Side-chain swaps in a nanobody against a death-on-curing toxin

The target is a death-on-curing family toxin from a type II toxin-antitoxin system of a Ktedonobacteraceae bacterium. Its site spanned hydrophobic helix surfaces, a short strand and acidic loops, including the C-terminal tail.

Target: MLTTQQTNKAKECGNILLRCGREGWQKTLDDVQYLTRVTVIEINRLLGYGGALRDDNLLESALAAPKNAGYYEGADLVTQAATLIERLALNHPFIDGNKRTALIAGSTFLFINSFYVVYKDEMDEAAYGIEIELLVAKKDFRRFMQWFEAHIQPYEGGYVDEEG

Starting nanobody: QVQLQESGGGLVQAGGSLRLSCAKSGRTSRLPLMGWFRQAPGKEREFVAAINWFDGSTNYADSVKGRFTILRDKGMNTAYLQMNSLEPEDTAVYYCAASFLVSYEEEYFLFWGQGTQVTVSS

Backbone model:
Amino acid sequence: MLTTQQTNKAKECGNILLRCGREGWQKTLDDVQYLTRVTVIEINRLLGYGGALRDDNLLESALAAPKNAGYYEGADLVTQAATLIERLALNHPFIDGNKRTALIAGSTFLFINSFYVVYKDEMDEAAYGIEIELLVAKKDFRRFMQWFEAHIQPYEGGYVDEEG
Amino acid sequence: QVQLQESGGGLVQAGGSLRLSCAKSGRTSRLPLMGWFRQAPGKEREFVAAINWFDGSTNYADSVKGRFTILRDKGMNTAYLQMNSLEPEDTAVYYCAASFLVSYEEEYFLFWGQGTQVTVSS
């Protein structure tokens, strides 16, 4: 297993952790990369909703939730991603597009941590939106987690943030 | 951030072939999915093809299966759409798009090129 240093291979440990189970997952928690408020606002803007916040504190609260889950509760990466999605969709920090922004933000969060979301077929693709609706309406986090875990994969080489 | 630039569009006779290119510039982050959509005049934009950047797996709209091939060149950070056996019904503006997740719904694609015109004459 390579070191967890931030380099071109910084996320290779995540690939090994998936094959090694939850014990390896705990080591990855120390290196979790988090989205910034600027990034989440840009996602909302890129989706066509304008990036306008209804309440900045609601956004900051949503961004803090996955970090707190990891730090205080030992939540693994997938749980943190699901927490981010739930809190963005529930807190409603944007004027518009909160559910869609939450979905993409969660996917982006996984991507910068060397994982990506993959649907098996068109039925799975439609299910993602439905699962978010159910998460918000029924707060069935366990159901959402089960679906979410089945639809992510690591990628070779891991994430490398190259500024242009 | 990430910018996509299509090229290779033009006029071609029915039955002919054309290759579109989509170069990614700006930040060089690798994205899990790159693909192509098209929009004919007066119609909704529709999915054409996409490729998983990491494992190379592909997905095609039924209307283009067997005629179009999507390819990637990781070294050139470019995706290609090889279009063979073109029909007048393939006439459209073709858009390159990319996403942080492997999903073929238009709404999940965050980054879009400006489009390139493909015209297939009878």

Numbering is sequential along each chain rather than by an antibody scheme. All structures and effects on binding were computed, and none was measured. Each design was built on and compared with the parent sequence, the best one so far.

The first design made the swap S29A in CDR1, where serine grazed target Y159 and V160. Predicted affinity rose. Alanine only brushed V160, but binder R30 gained contact with target G157, so the benefit may have come from how the loop settled against the tail. S29A was carried forward.

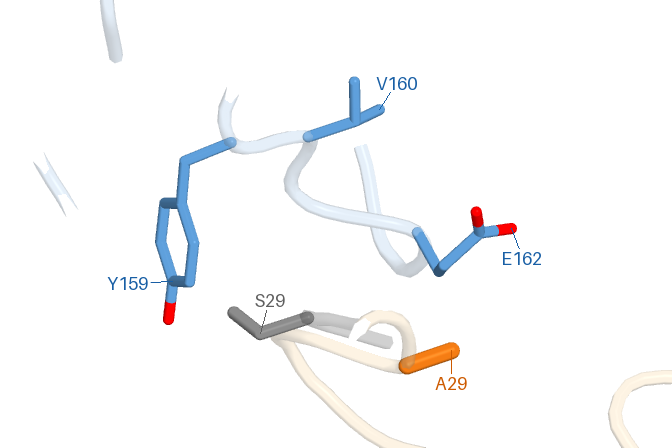
S29A near target Y159, V160 and E162, with the old side chain gray, the new one orange and target residues blue. Each close-up shows one of several predicted models, with close polar atoms joined by dashes; the text goes by what most predictions agree on, which may be fewer bonds.

Next came F54L+Y108F. In CDR2, F54 lay against target F111, Y116 and Y155, while Y108 in CDR3 rested on target L103 and I104. The result was a large predicted loss, with no reliable placement of the nanobody. Leucine may have fitted the aromatic cluster poorly, but this pair could not assign blame.

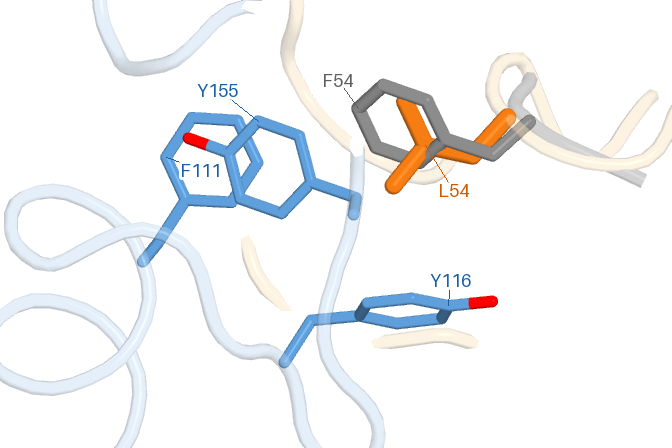
F54L beside target F111, Y116 and Y155.

F100S replaced a CDR3 ring that sat on target T108 and F111. Predicted affinity fell sharply, and the complex became uncertain. A small polar serine probably left this hydrophobic patch uncovered.

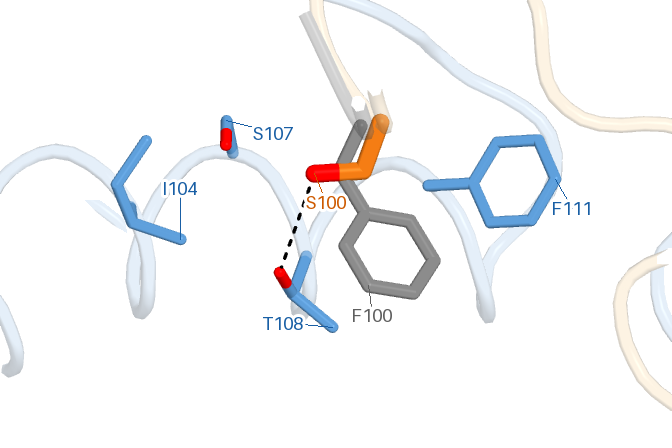
F100S with target I104, S107, T108 and F111.

V102N changed a valine that touched target Y116 and V118 and made backbone hydrogen bonds with V117 and Y119. This brought a large predicted loss and no dependable binding mode. Valine favors strand geometry and hydrophobic neighbors, so asparagine may have disturbed both the pairing and the packing.

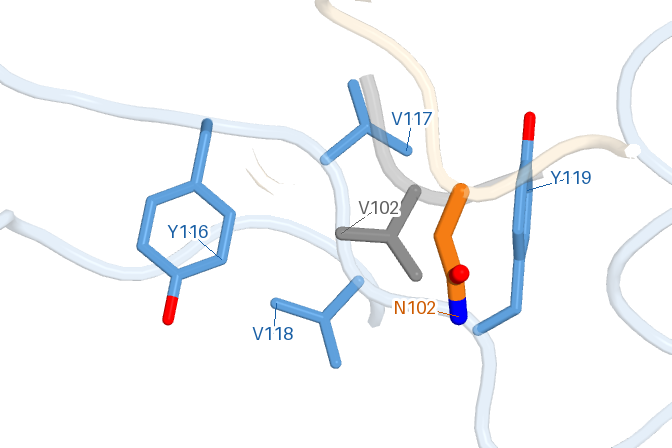
V102N along target Y116, V117, V118 and Y119.

N52Y altered a CDR2 asparagine that only skimmed target Y116 and V118 in the parent sequence. Predicted affinity dropped steeply, leaving no trustworthy structure. Light contact need not mean spare room, and the ring may have crowded the strand.

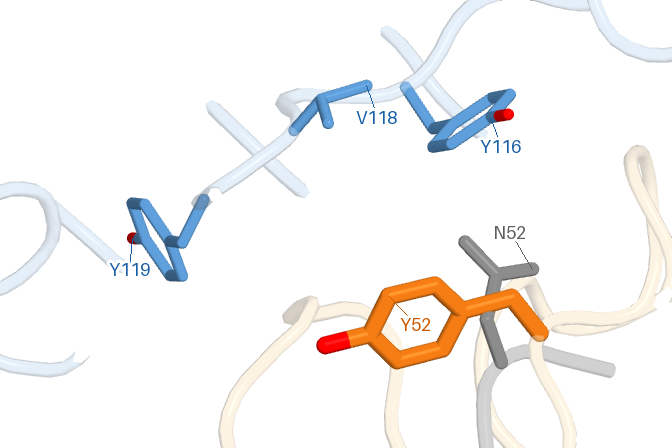
N52Y near target Y116, V118 and Y119.

N52D+S103T changed that same asparagine and a CDR3 serine resting on target Y119. The predicted loss was large, and the nanobody could not be placed with confidence. Either a new negative charge beside hydrophobic residues or an added branch beside Y119 could have been responsible.

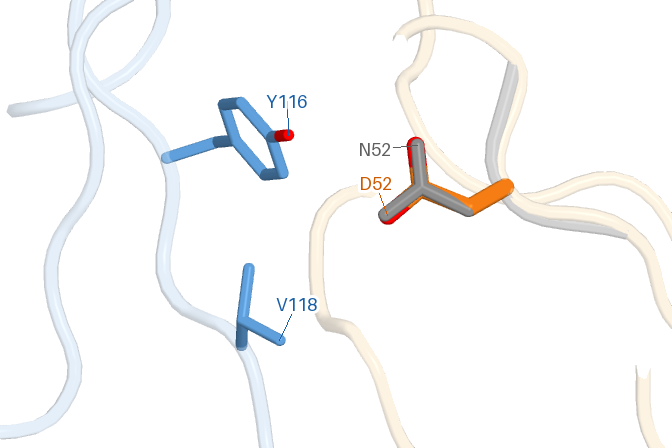
N52D by target Y116 and V118, with the variant laid onto the earlier design's pose.

In L101I+V102I, the old leucine touched target S107, V117 and Y119, and the valine paired with the target strand. Predicted affinity fell heavily, with no convincing complex. Both swaps kept hydrophobic character, which suggested that shape mattered at one or both positions.

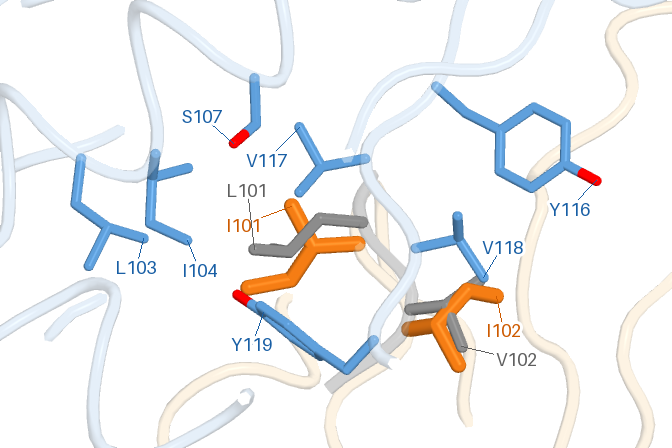
L101I+V102I with target L103, I104, S107 and Y116 through Y119.

L101V+E105R changed the same leucine and a CDR3 glutamate that lay against the like-charged target E125. This design gave a predicted gain. V101 kept V117 and Y119 but left S107, while R105 lay against E125, though also near the positive target R100. Relieving repulsion between the glutamates was a plausible reason, but neither swap was tested alone. Both entered the parent sequence.

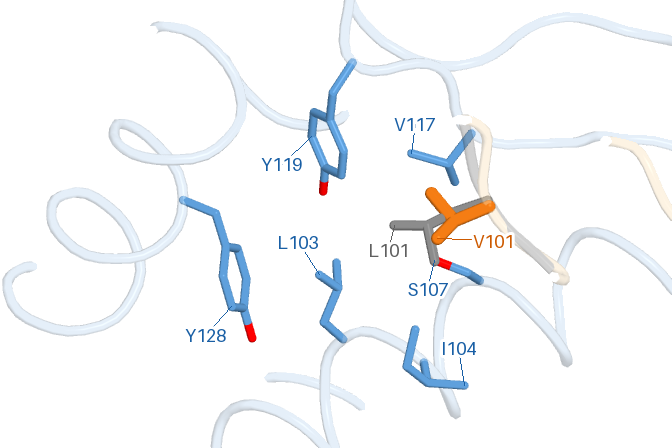
L101V among target L103, I104, S107, V117, Y119 and Y128.

F100V+Y108G removed two rings, the first from target T108 and F111 and the second from L103 and I104. Predicted affinity was about unchanged. V100 lightly touched the helix and strand, and G108 had no lasting contact, but binder L31 now reached target F111. That cover, plus valine's hydrophobicity, may explain the contrast with F100S. The parent sequence was kept.

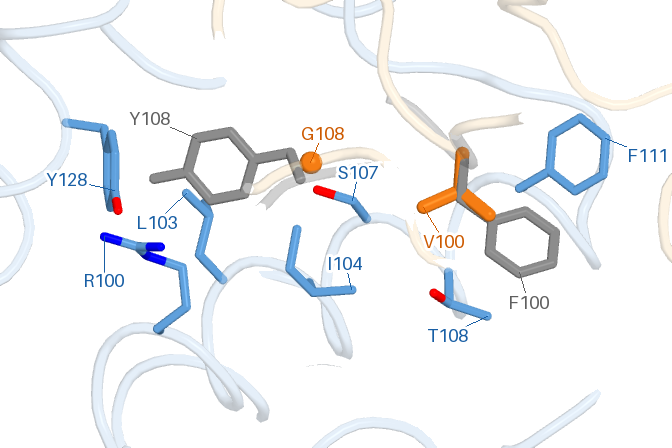
F100V+Y108G over target R100, L103, I104, S107, T108, F111 and Y128.

A29S+R105S replaced the alanine grazing target Y159 and V160 and the arginine beside target E125. Predicted affinity fell. S29 made no stable contact, and although S105 hydrogen-bonded to E125, binder T28 and R30 lost backbone bonds to target D161 and Y159. A looser hold on the tail or the missing positive charge could have accounted for it.

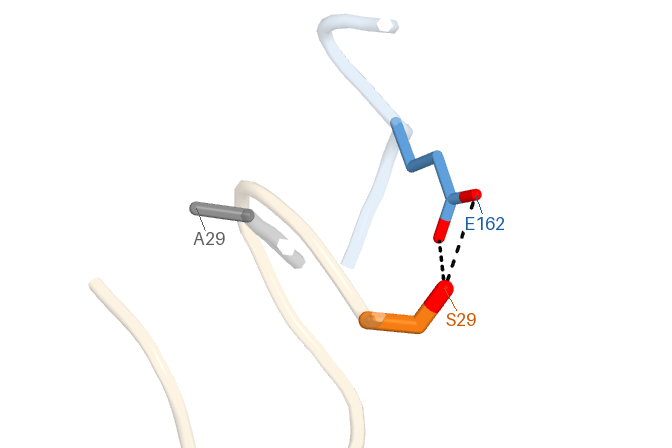
A29S near target E162, with the old binder laid onto the new pose.

F54Y+S103N changed the ring in the target's aromatic cluster and a serine that now touched target Y119 and hydrogen-bonded to E125. The outcome was a predicted loss. Y54 kept the aromatic partners, and N103 kept both Y119 and the hydrogen bond. However, binder T28 and R30 lost bonds to target D161 and E156, hinting at an indirect cost at the tail.

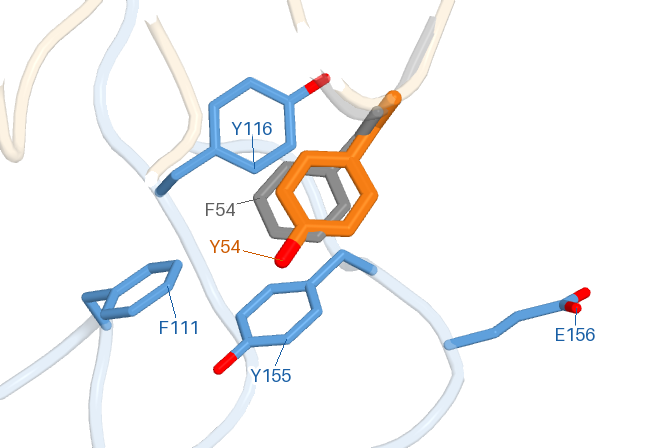
F54Y with target F111, Y116, Y155 and E156.

R30V+V102A shortened the strand-pairing valine and a CDR1 arginine. R30 had hydrogen-bonded to the backbone of target E156, G158 and Y159 and lain along Y159, V160 and D161. Predicted affinity plunged, and no reliable complex emerged. Valine lacks arginine's reach and side-chain donors, while alanine offers the strand less packing, so either swap might have sufficed.

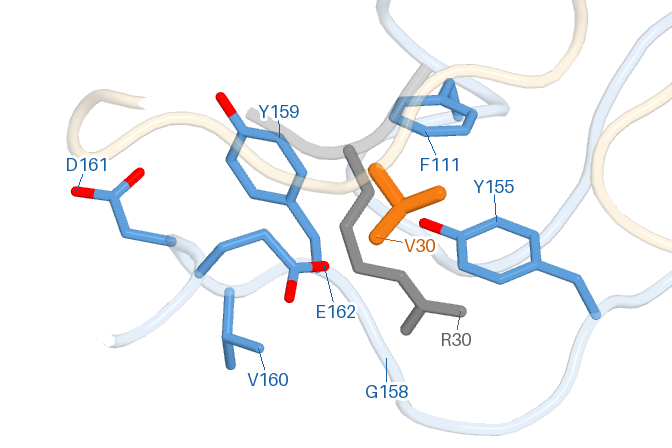
R30V near target F111, Y155 and G158 through E162.

N52F returned to the asparagine skimming target Y116 and V118. It produced a large predicted loss and an uncertain pose. The resemblance to N52Y pointed to ring bulk or the missing amide, rather than tyrosine's hydroxyl.

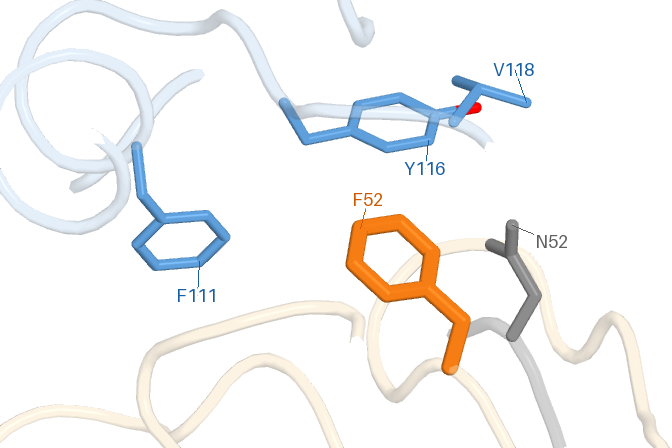
N52F near target F111, Y116 and V118.

Y108F, on its own, removed the hydroxyl from the ring on target L103 and I104. Predicted affinity rose. F108 kept both partners and added M123 and Y128, probably because a nonpolar ring settled more readily among them. Binder N52 gained a hydrogen bond to target Y116 and R105 reached target D124, while binder S103 and Y104 lost their bonds to target E125. The swap joined the parent sequence. It also made F54L the likelier cause of the earlier paired loss, although the background had changed.

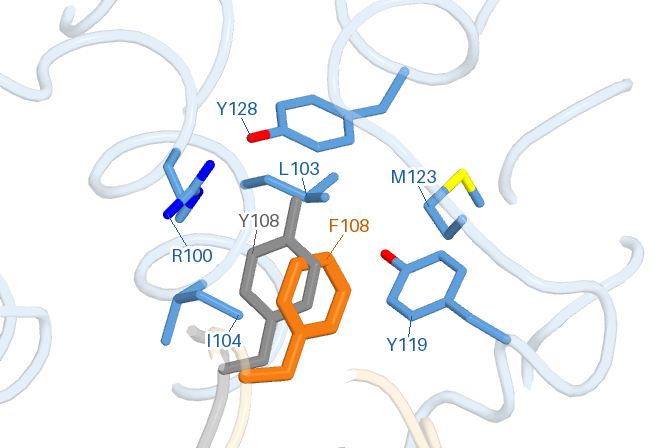
Y108F among target R100, L103, I104, Y119, M123 and Y128.

T28I altered a CDR1 threonine whose backbone hydrogen-bonded to target D161. There was no clear predicted change. Isoleucine brushed target F111, Y159 and V160, perhaps offsetting lost polar links, which included a salt bridge from binder K24 to target D161. The swap was not kept.

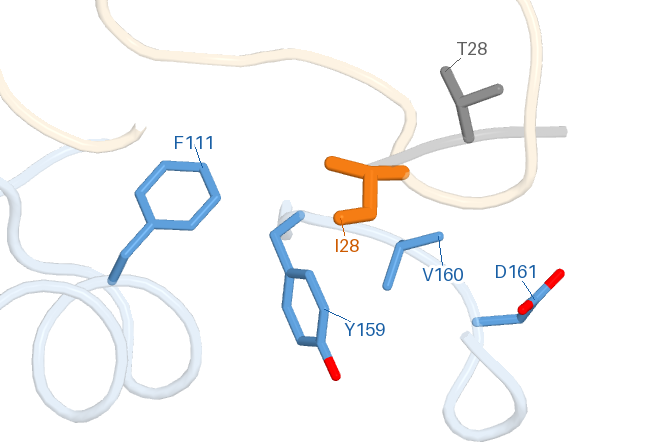
T28I by target F111, Y159, V160 and D161.

R105M replaced the arginine now lying against target M123 and D124. A predicted loss followed. Methionine kept both contacts, but binder E107 came near the like-charged target E125, and several bonds to the tail disappeared. Together with the earlier designs at position 105, this suggested that positive charge suited the acidic loop.

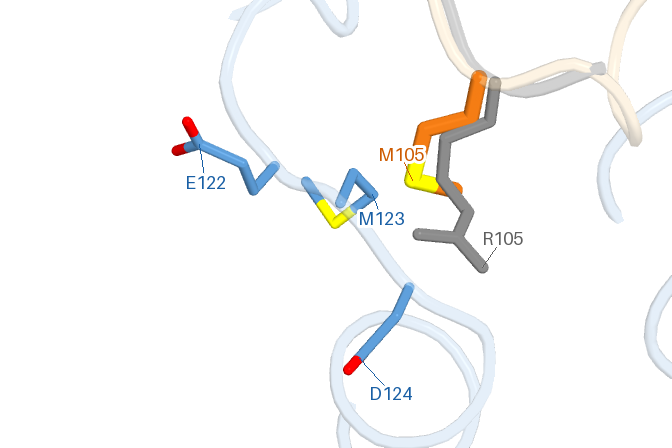
R105M beside target E122, M123 and D124.

F54Y, as a single swap, added a hydroxyl to the ring against target F111, Y116 and Y155. Predicted affinity fell. Y54 retained all three partners, while binder K24, T28 and R30 lost links to the tail. The hydroxyl may have been awkward to accommodate, but the local contacts did not explain the loss.

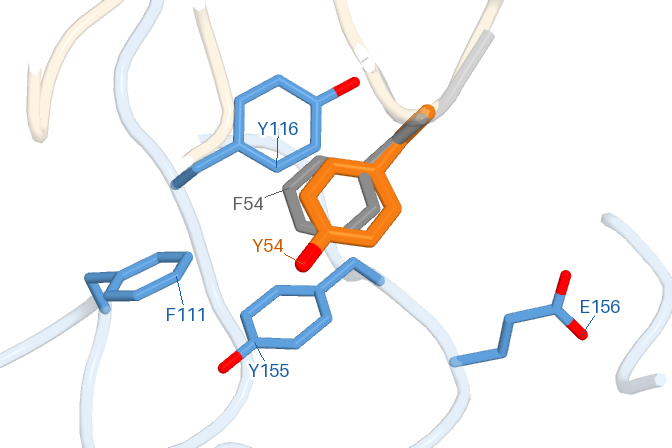
F54Y against target F111, Y116, Y155 and E156.

The best design overall carried S29A+L101V+E105R+Y108F, with a large predicted gain over the start and a confidently modelled interface.

Final nanobody: QVQLQESGGGLVQAGGSLRLSCAKSGRTARLPLMGWFRQAPGKEREFVAAINWFDGSTNYADSVKGRFTILRDKGMNTAYLQMNSLEPEDTAVYYCAASFVVSYREEFFLFWGQGTQVTVSS

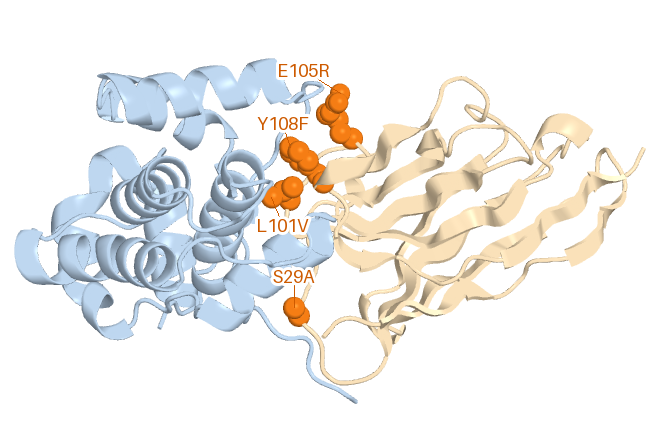
The final complex, with the target pale blue, the binder pale orange and side chains that differ from the start as orange spheres.

The predictions favored a hydrophobic center with closely fitted side chains. Binder F54 suited the cluster of target F111, Y116 and Y155, with a small, neutral N52 beside Y116. Binder V102 paired with the target strand, flanked by V101 and a hydrophobic residue at 100. Phenylalanine was preferred at binder position 108, against target L103, I104, M123 and Y128, although a design lacking the rings at both 100 and 108 held level.

At the edges, the predictions favored binder R105 beside the acidic loop, and A29 and R30 along the tail. They argued against rings at binder position 52, an added hydroxyl at 54, serine at 100, asparagine at 102 and removal of the positive charge at 105. Every design that changed V102 suffered a large predicted loss, though only V102N tested that position alone.